# A helical minibinder at the surface of a TonB C-terminal domain

The starting design is a 90-residue helical minibinder that rests, mainly through its third and fourth helices, on a TonB C-terminal domain-containing protein from the Bacteroidota/Chlorobiota group.

Target sequence: MAKSIFLLFFSFFLFSSAYSQDVLKSAEQMPEPVGGLKAFYDYISANLKYPEDAKAKKIEGRVHVTFIVEADGSLSNVQVSKGLGSGCDEEAIRLIKSAPKWSAGKQGGSPVRVEVTRPITFKL

Starting binder sequence: SREIRRVAARIRRLLRQLRRELRKKRPSKREVRRIARRIRRAIRELREVLPRPQSGLARQIARLLDALLAQKNPASREDAFDEIEMSLEQ

A model of the two together, with the target as the first chain:
Amino acid sequence: MAKSIFLLFFSFFLFSSAYSQDVLKSAEQMPEPVGGLKAFYDYISANLKYPEDAKAKKIEGRVHVTFIVEADGSLSNVQVSKGLGSGCDEEAIRLIKSAPKWSAGKQGGSPVRVEVTRPITFKL
Amino acid sequence: SREIRRVAARIRRLLRQLRRELRKKRPSKREVRRIARRIRRAIRELREVLPRPQSGLARQIARLLDALLAQKNPASREDAFDEIEMSLEQ
């Protein structure tokens, strides 16, 4: 009796909780960009639009974008964890949100939510 | 934990050597390959000492190293270096 109710609650919680709780920083299988790291770096190189304000001020550096790769591979909570300013932070967020899809991380064979931080370099 | 920190420190030292070599006007391909082999060996050690829930980090670092070495774009190369460093800080 109690075990059956617990399993139903546990199953319901896992389904519901995937969107709001238990975000890992590492897993047995880390999330990856679909197409691999080369395709991801090529995408960044081809699509980065240097902000005019940053270009005028000759601002160079690296923006760190932190986001959650959800169990379905979608991205959430996309934010800058280390900024550069002058429009670069917004451009880095745009690049991450527009990027090719990600594969979810896995733990024990099951998809899990994983927090990822990606650097985006701005160099003139 | 001590073992993980020791291996991570070795990887960081080797990464600094690799970055210095790649920044030379004329990097030695032989030296780059030598440093890369030592880094790959250290990554294998890291995989052996990492707890299973964290084991994917070693594979990720190995893939980042491969991507780093295949990159012709300096900005992408530096992104790969920075990401490896962030993974080691876990």

Helix 3 follows the target's loop from S26 to E32 and reaches a target helix bearing L37 and Y41. Helix 4 also meets Y41, then crosses strands carrying the target's R62, H64 and T117 to T121. All structures and binding effects described here are computational predictions, not laboratory measurements. Each mutant is built from, and compared with, the best design so far, called the template.

## The acidic loop, the strand arginine and the target helix

The first mutation is R to Y at position 52, where the arginine lies against the target's E28 and forms a salt bridge with it. The model suggests that this binder should bind far less avidly than the template. No reliable pose emerges, perhaps because a neutral ring cannot replace the charge pairing.

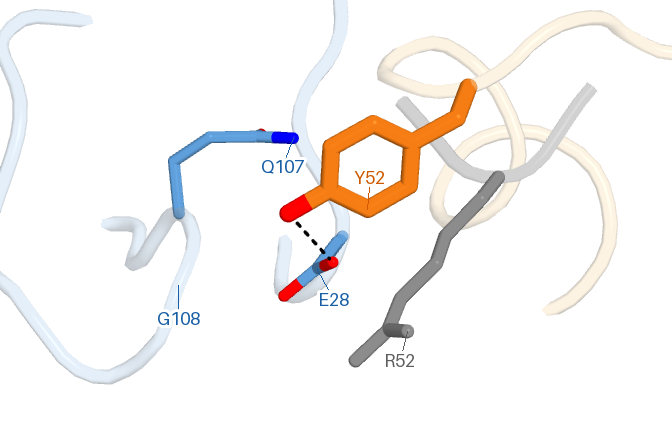
R to Y at position 52 near the target's E28, Q107 and G108, with the old side chain gray, the new one orange and target residues blue. Here and below, any dashes link polar atoms that lie close in one sampled model; the discussion ignores those that don't recur across predictions.

E to G at position 78 removes a glutamate that pairs with the target's R62. In the prediction, this mutant looks like a worse binder than the template. Glycine only grazes R62, and its flexibility may also unsettle helix 4.

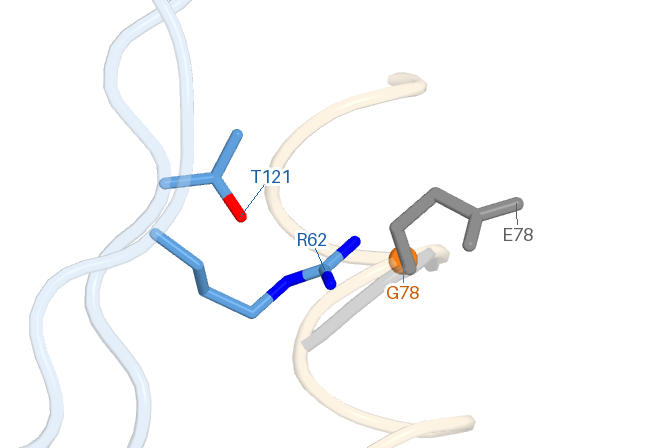
E to G at position 78, with the target's R62 and T121.

A to D at position 67 replaces an alanine nestled against the target's L37 and Y41. On this prediction, the mutation would make binding much weaker. The binder finds no dependable placement, probably because burying a carboxylate against these hydrophobic side chains is costly.

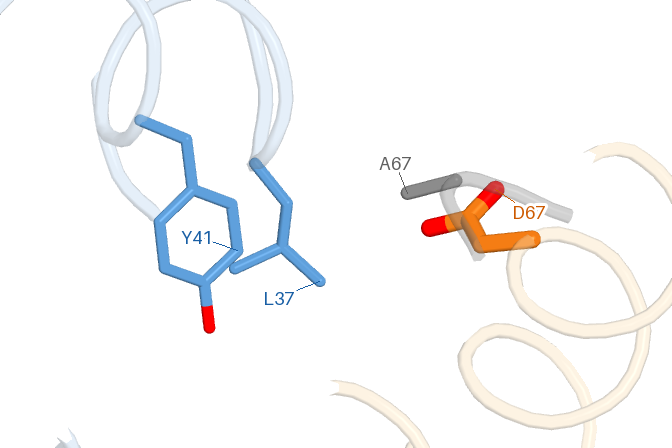
A to D at position 67, with the target's L37 and Y41.

Q to L at position 71 alters a loop residue resting on the target's Y41. The mutation is predicted to enhance affinity, and the mutant becomes the template. Leucine keeps that contact and plausibly suits the aromatic ring better than an amide does. The binder's L64 and D79 now reach Y41 and its A70 meets the target's K38, although its N73 and S76 lose contacts with the same helix.

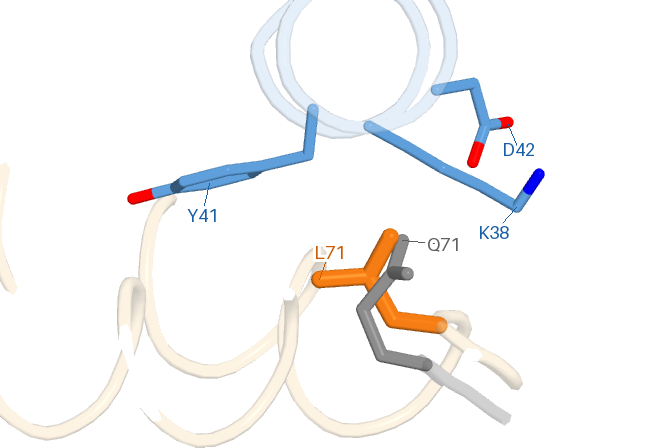
Q to L at position 71, with the target's K38, Y41 and D42.

## Helix 4 and the target strands

The next mutant combines V to T at position 32, E to D at position 78 and D to N at position 79. V32 has no steady target contact, and E78 now only brushes the target's R62. D79 lies against the target's Y41 and P119 to T121, hydrogen bonding to T121. This binder is expected to bind far less avidly than the template. N79 keeps the bonds to T121, but the pose shifts and the binder's G56 loses its backbone bonds to the target's A27 and E28. No single mutation can be blamed.

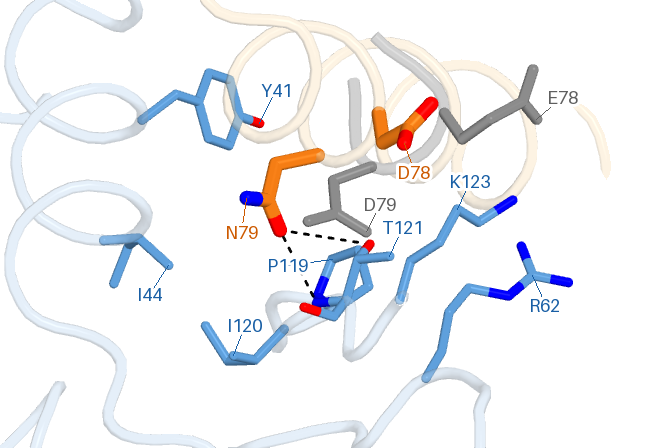
D to N at position 79 and E to D at position 78, with target residues including Y41, R62 and T121.

D to N at position 82, E to Q at position 83 and M to K at position 86 are made together. D82 pairs with the target's R62 and hydrogen bonds to its H64, E83 does likewise with R118 and Y41, and M86 covers T117 and P119. As modelled, the mutant looks like a worse binder than the template. Q83 finds new hydrogen bonds, but both salt bridges vanish and K86 leaves P119. Either loss could contribute.

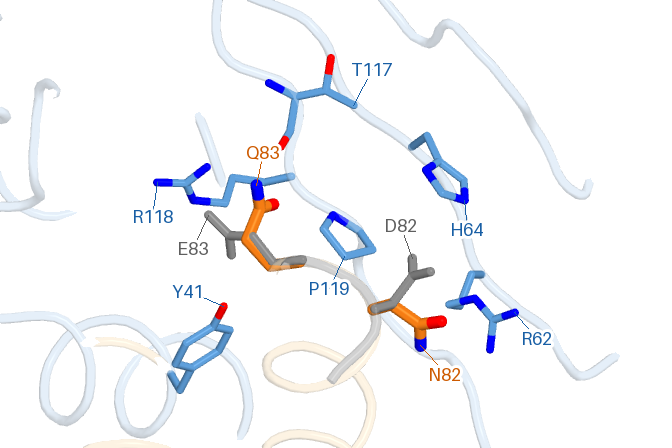
E to Q at position 83 and D to N at position 82, with target residues including R62, H64 and R118.

Another mutant carries Q to R at position 54, S to A at position 76 and E to T at position 83. Q54 skims the target's S26 and A27, S76 skims Y41 and S45, and E83 engages Y41 and R118. On this prediction, the set would make binding stronger, and it is carried forward. R54 settles on S26 and A76 on Y41, while T83 keeps the hydrogen bond to Y41. Closer packing may outweigh the lost salt bridge to R118, though the credit cannot be divided.

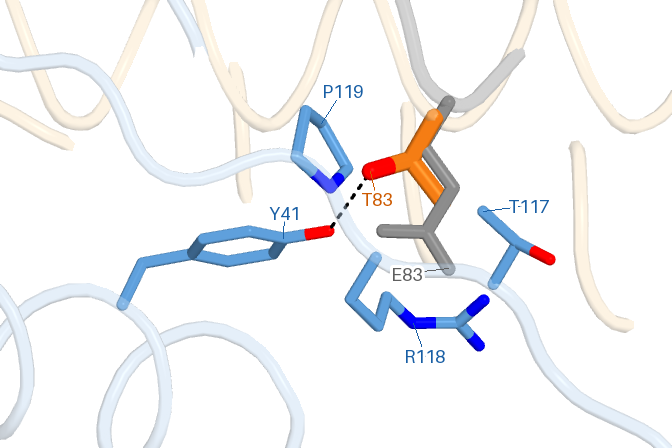
E to T at position 83, with the target's Y41 and T117 to P119.

## Helix 3 and the far end of helix 4

L to I at position 64 reshapes a side chain seated on the target's L37 and Y41. The mutation is predicted to diminish affinity sharply. No trustworthy pose results, so contacts cannot explain the effect; branching near the backbone may fit poorly in this particular template.

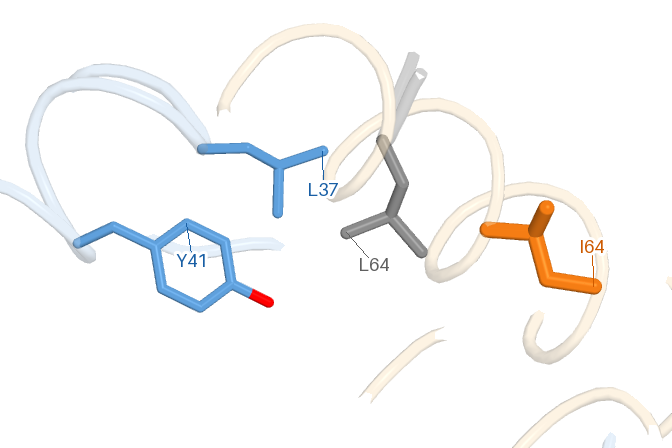
L to I at position 64, overlaid on the template's pose, with the target's L37 and Y41.

M to T at position 86 shortens a residue spanning the target's H64, T117 and P119. By this calculation, the binder should bind far less avidly than the template. Threonine makes no lasting contact, which suggests that this patch needs a long, nonpolar side chain.

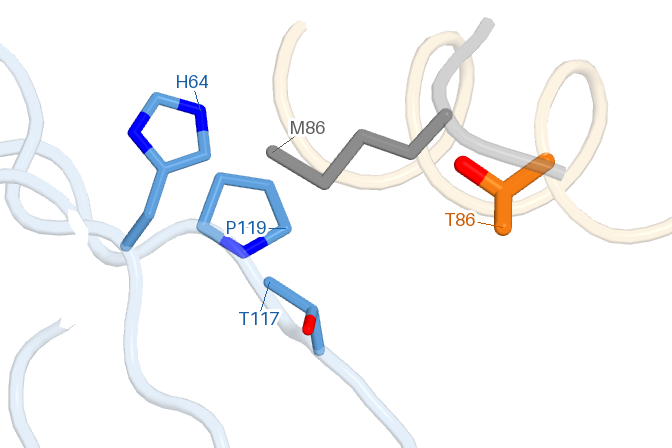
M to T at position 86, with the target's H64, T117 and P119.

P to S at position 53 changes a residue whose backbone hydrogen bonds to the target's E28 and Q107. The modelled mutant looks like a worse binder than the template. Both bonds survive, so local contacts do not account for the result. Proline's rigidity may help to position helix 3.

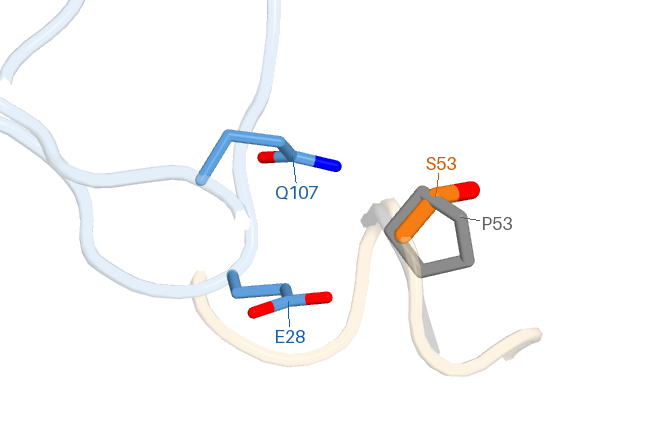
P to S at position 53, with the target's E28 and Q107.

L to A at position 57, A to I at position 67 and L to I at position 71 come next. L57 rests on the target's M30, A67 on L37 and K38, and L71 on K38 and Y41. On this prediction, the combination would make binding much weaker. A57 scarcely reaches M30, I67 retains only L37, and I71 loses steady contact. Hydrophobicity without the matching shape appears insufficient, although the individual effects are unresolved.

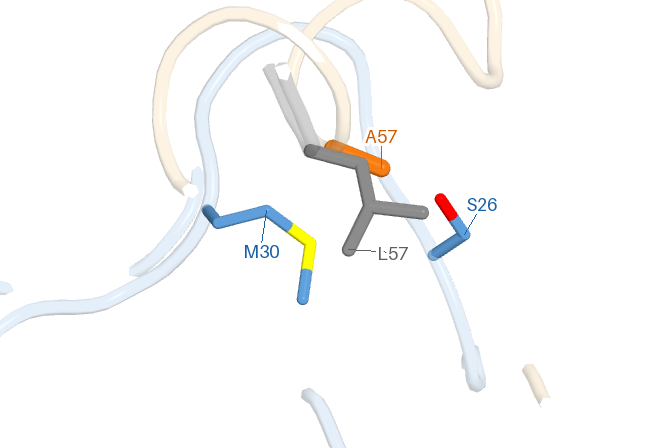
L to A at position 57, with the target's S26 and M30.

## Between the target helix and strands

D to N at position 79 is now made alone. The aspartate lies on the target's Y41 and I120 and hydrogen bonds to T121. The mutation is predicted to enhance affinity and enters the template. Asparagine packs against Y41 and T121 and still hydrogen bonds to the latter, while the binder's D82 gains a bond to T121 and its E78 loses a salt bridge to the target's R62. A neutral amide is probably easier to bury here. The earlier failure of a mutant containing N79 may therefore reflect its companion mutations or its different template.

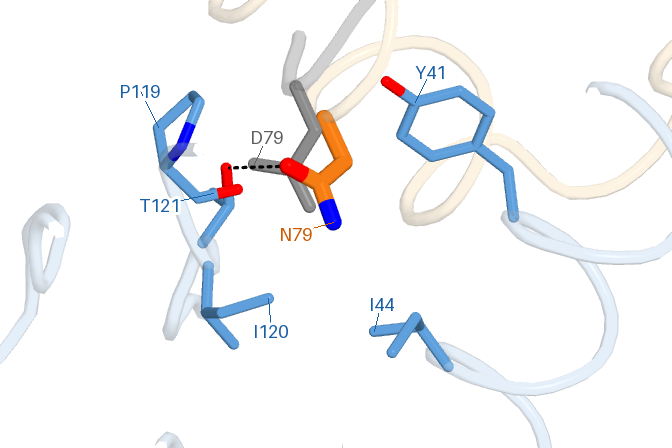
D to N at position 79, with target residues including Y41, I120 and T121.

The following mutant has R to Q at position 52, R to Q at position 54, Q to N at position 60 and N to D at position 79. R52 pairs with the target's E28, R54 touches S26, Q60 meets M30 and the backbone of P31, and N79 lies between Y41 and T121. This binder is expected to bind far less avidly than the template. Both new glutamines make only glancing contact, and N60 loses the backbone bond. The binder's D79 and D82 gain salt bridges to the target's R62, which apparently cannot compensate.

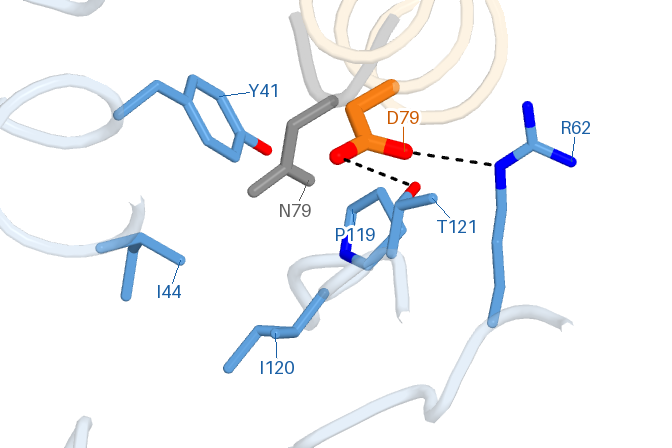
N to D at position 79, with target residues including Y41, R62 and T121.

G to N at position 56, L to I at position 64, N to D at position 73 and M to F at position 86 are then combined. G56 bonds through its backbone to the target's A27 and E28, L64 sits on L37 and Y41, N73 grazes S45, and M86 covers H64 and T117 to P119. In the prediction, this mutant looks like a better binder, and it becomes the template. N56 hydrogen bonds to the backbone of A27 and D73 to S45, I64 retains Y41, and F86 lies across H64, T117 and P119. The binder's R52 loses its salt bridge. The aromatic ring and new hydrogen bonds may help, but none is tested separately. I64, unfavorable alone, is tolerated in this setting.

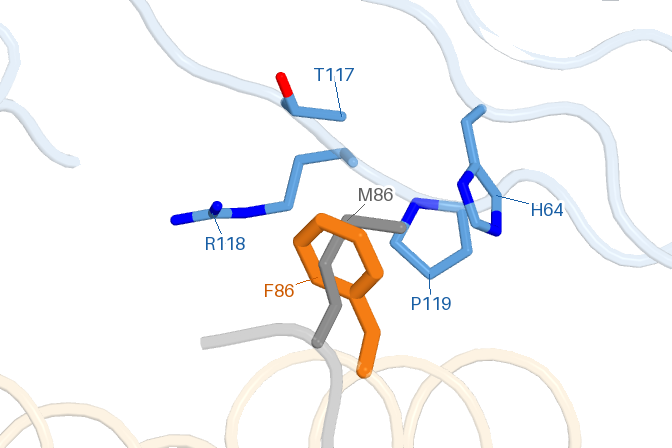
M to F at position 86, with the target's H64 and T117 to P119.

I to L at position 64, A to K at position 76 and N to D at position 79 all replace residues touching the target's Y41, with N79 also bonded to T121. On this prediction, they would make binding much weaker. No credible pose is found. Crowding charged groups around the tyrosine is one possible cause.

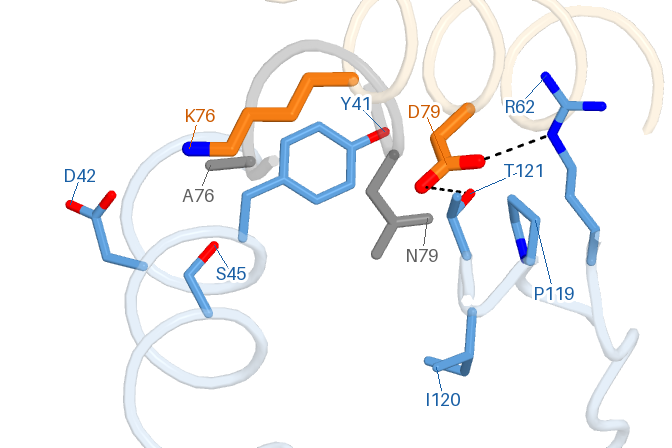
N to D at position 79 and A to K at position 76, with target residues including Y41, D42 and T121.

A further mutant introduces D to E at position 73, A to Q at position 76, E to W at position 78 and D to G at position 82. D73 bonds to the target's S45, A76 sits on Y41, E78 brushes T121 and K123, and D82 contacts R62 and T121. The set is predicted to diminish affinity greatly. Without a reliable pose the cause is uncertain, though added bulk and a glycine within helix 4 are both candidates.

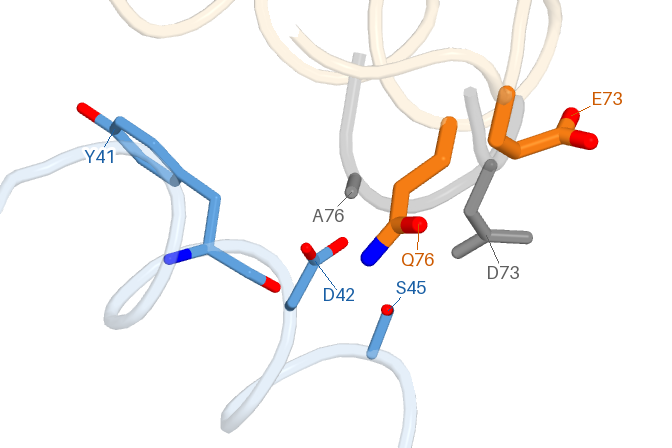
A to Q at position 76 and D to E at position 73, overlaid on the template's pose, with the target's Y41, D42 and S45.

## What the predictions favor

The best design is the template that acquired N56, I64, D73 and F86. Its interface is modelled with confidence, and it is predicted to bind far better than the starting design.

Final binder sequence: SREIRRVAARIRRLLRQLRRELRKKRPSKREVRRIARRIRRAIRELREVLPRPRSNLARQIARILDALLALKDPAARENAFDTIEFSLEQ

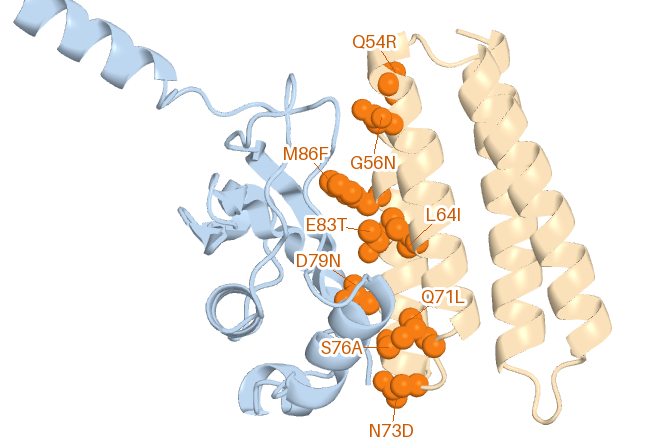
The final complex, with the target pale blue, the binder pale orange and side chains that differ from the start shown as orange spheres.

The predictions favor a close, largely uncharged cover over the target's Y41 and its helix. In the binder, this means alanine at 67, 76 and 80, leucine at 71, and leucine or isoleucine at 64, depending on the surrounding sequence. Neutral hydrogen-bonding residues suit the edge of this cover, with N79 facing the target's T121 and T83 facing Y41. Binder position 86 favors a large nonpolar residue, methionine or phenylalanine, over the target's H64, T117 and P119. At the margins, the best design retains R52, P53 and L57 and has hydrogen bonds from N56, D73 and D82, although most of these are not tested individually.

The predictions argue against charge at binder position 67, bulky polar residues at 76, a short side chain at 86 and glycine within helix 4, with the evidence for 76 coming only from combined mutants. Salt bridges to the target's strand arginines appear less valuable than a close fit around Y41.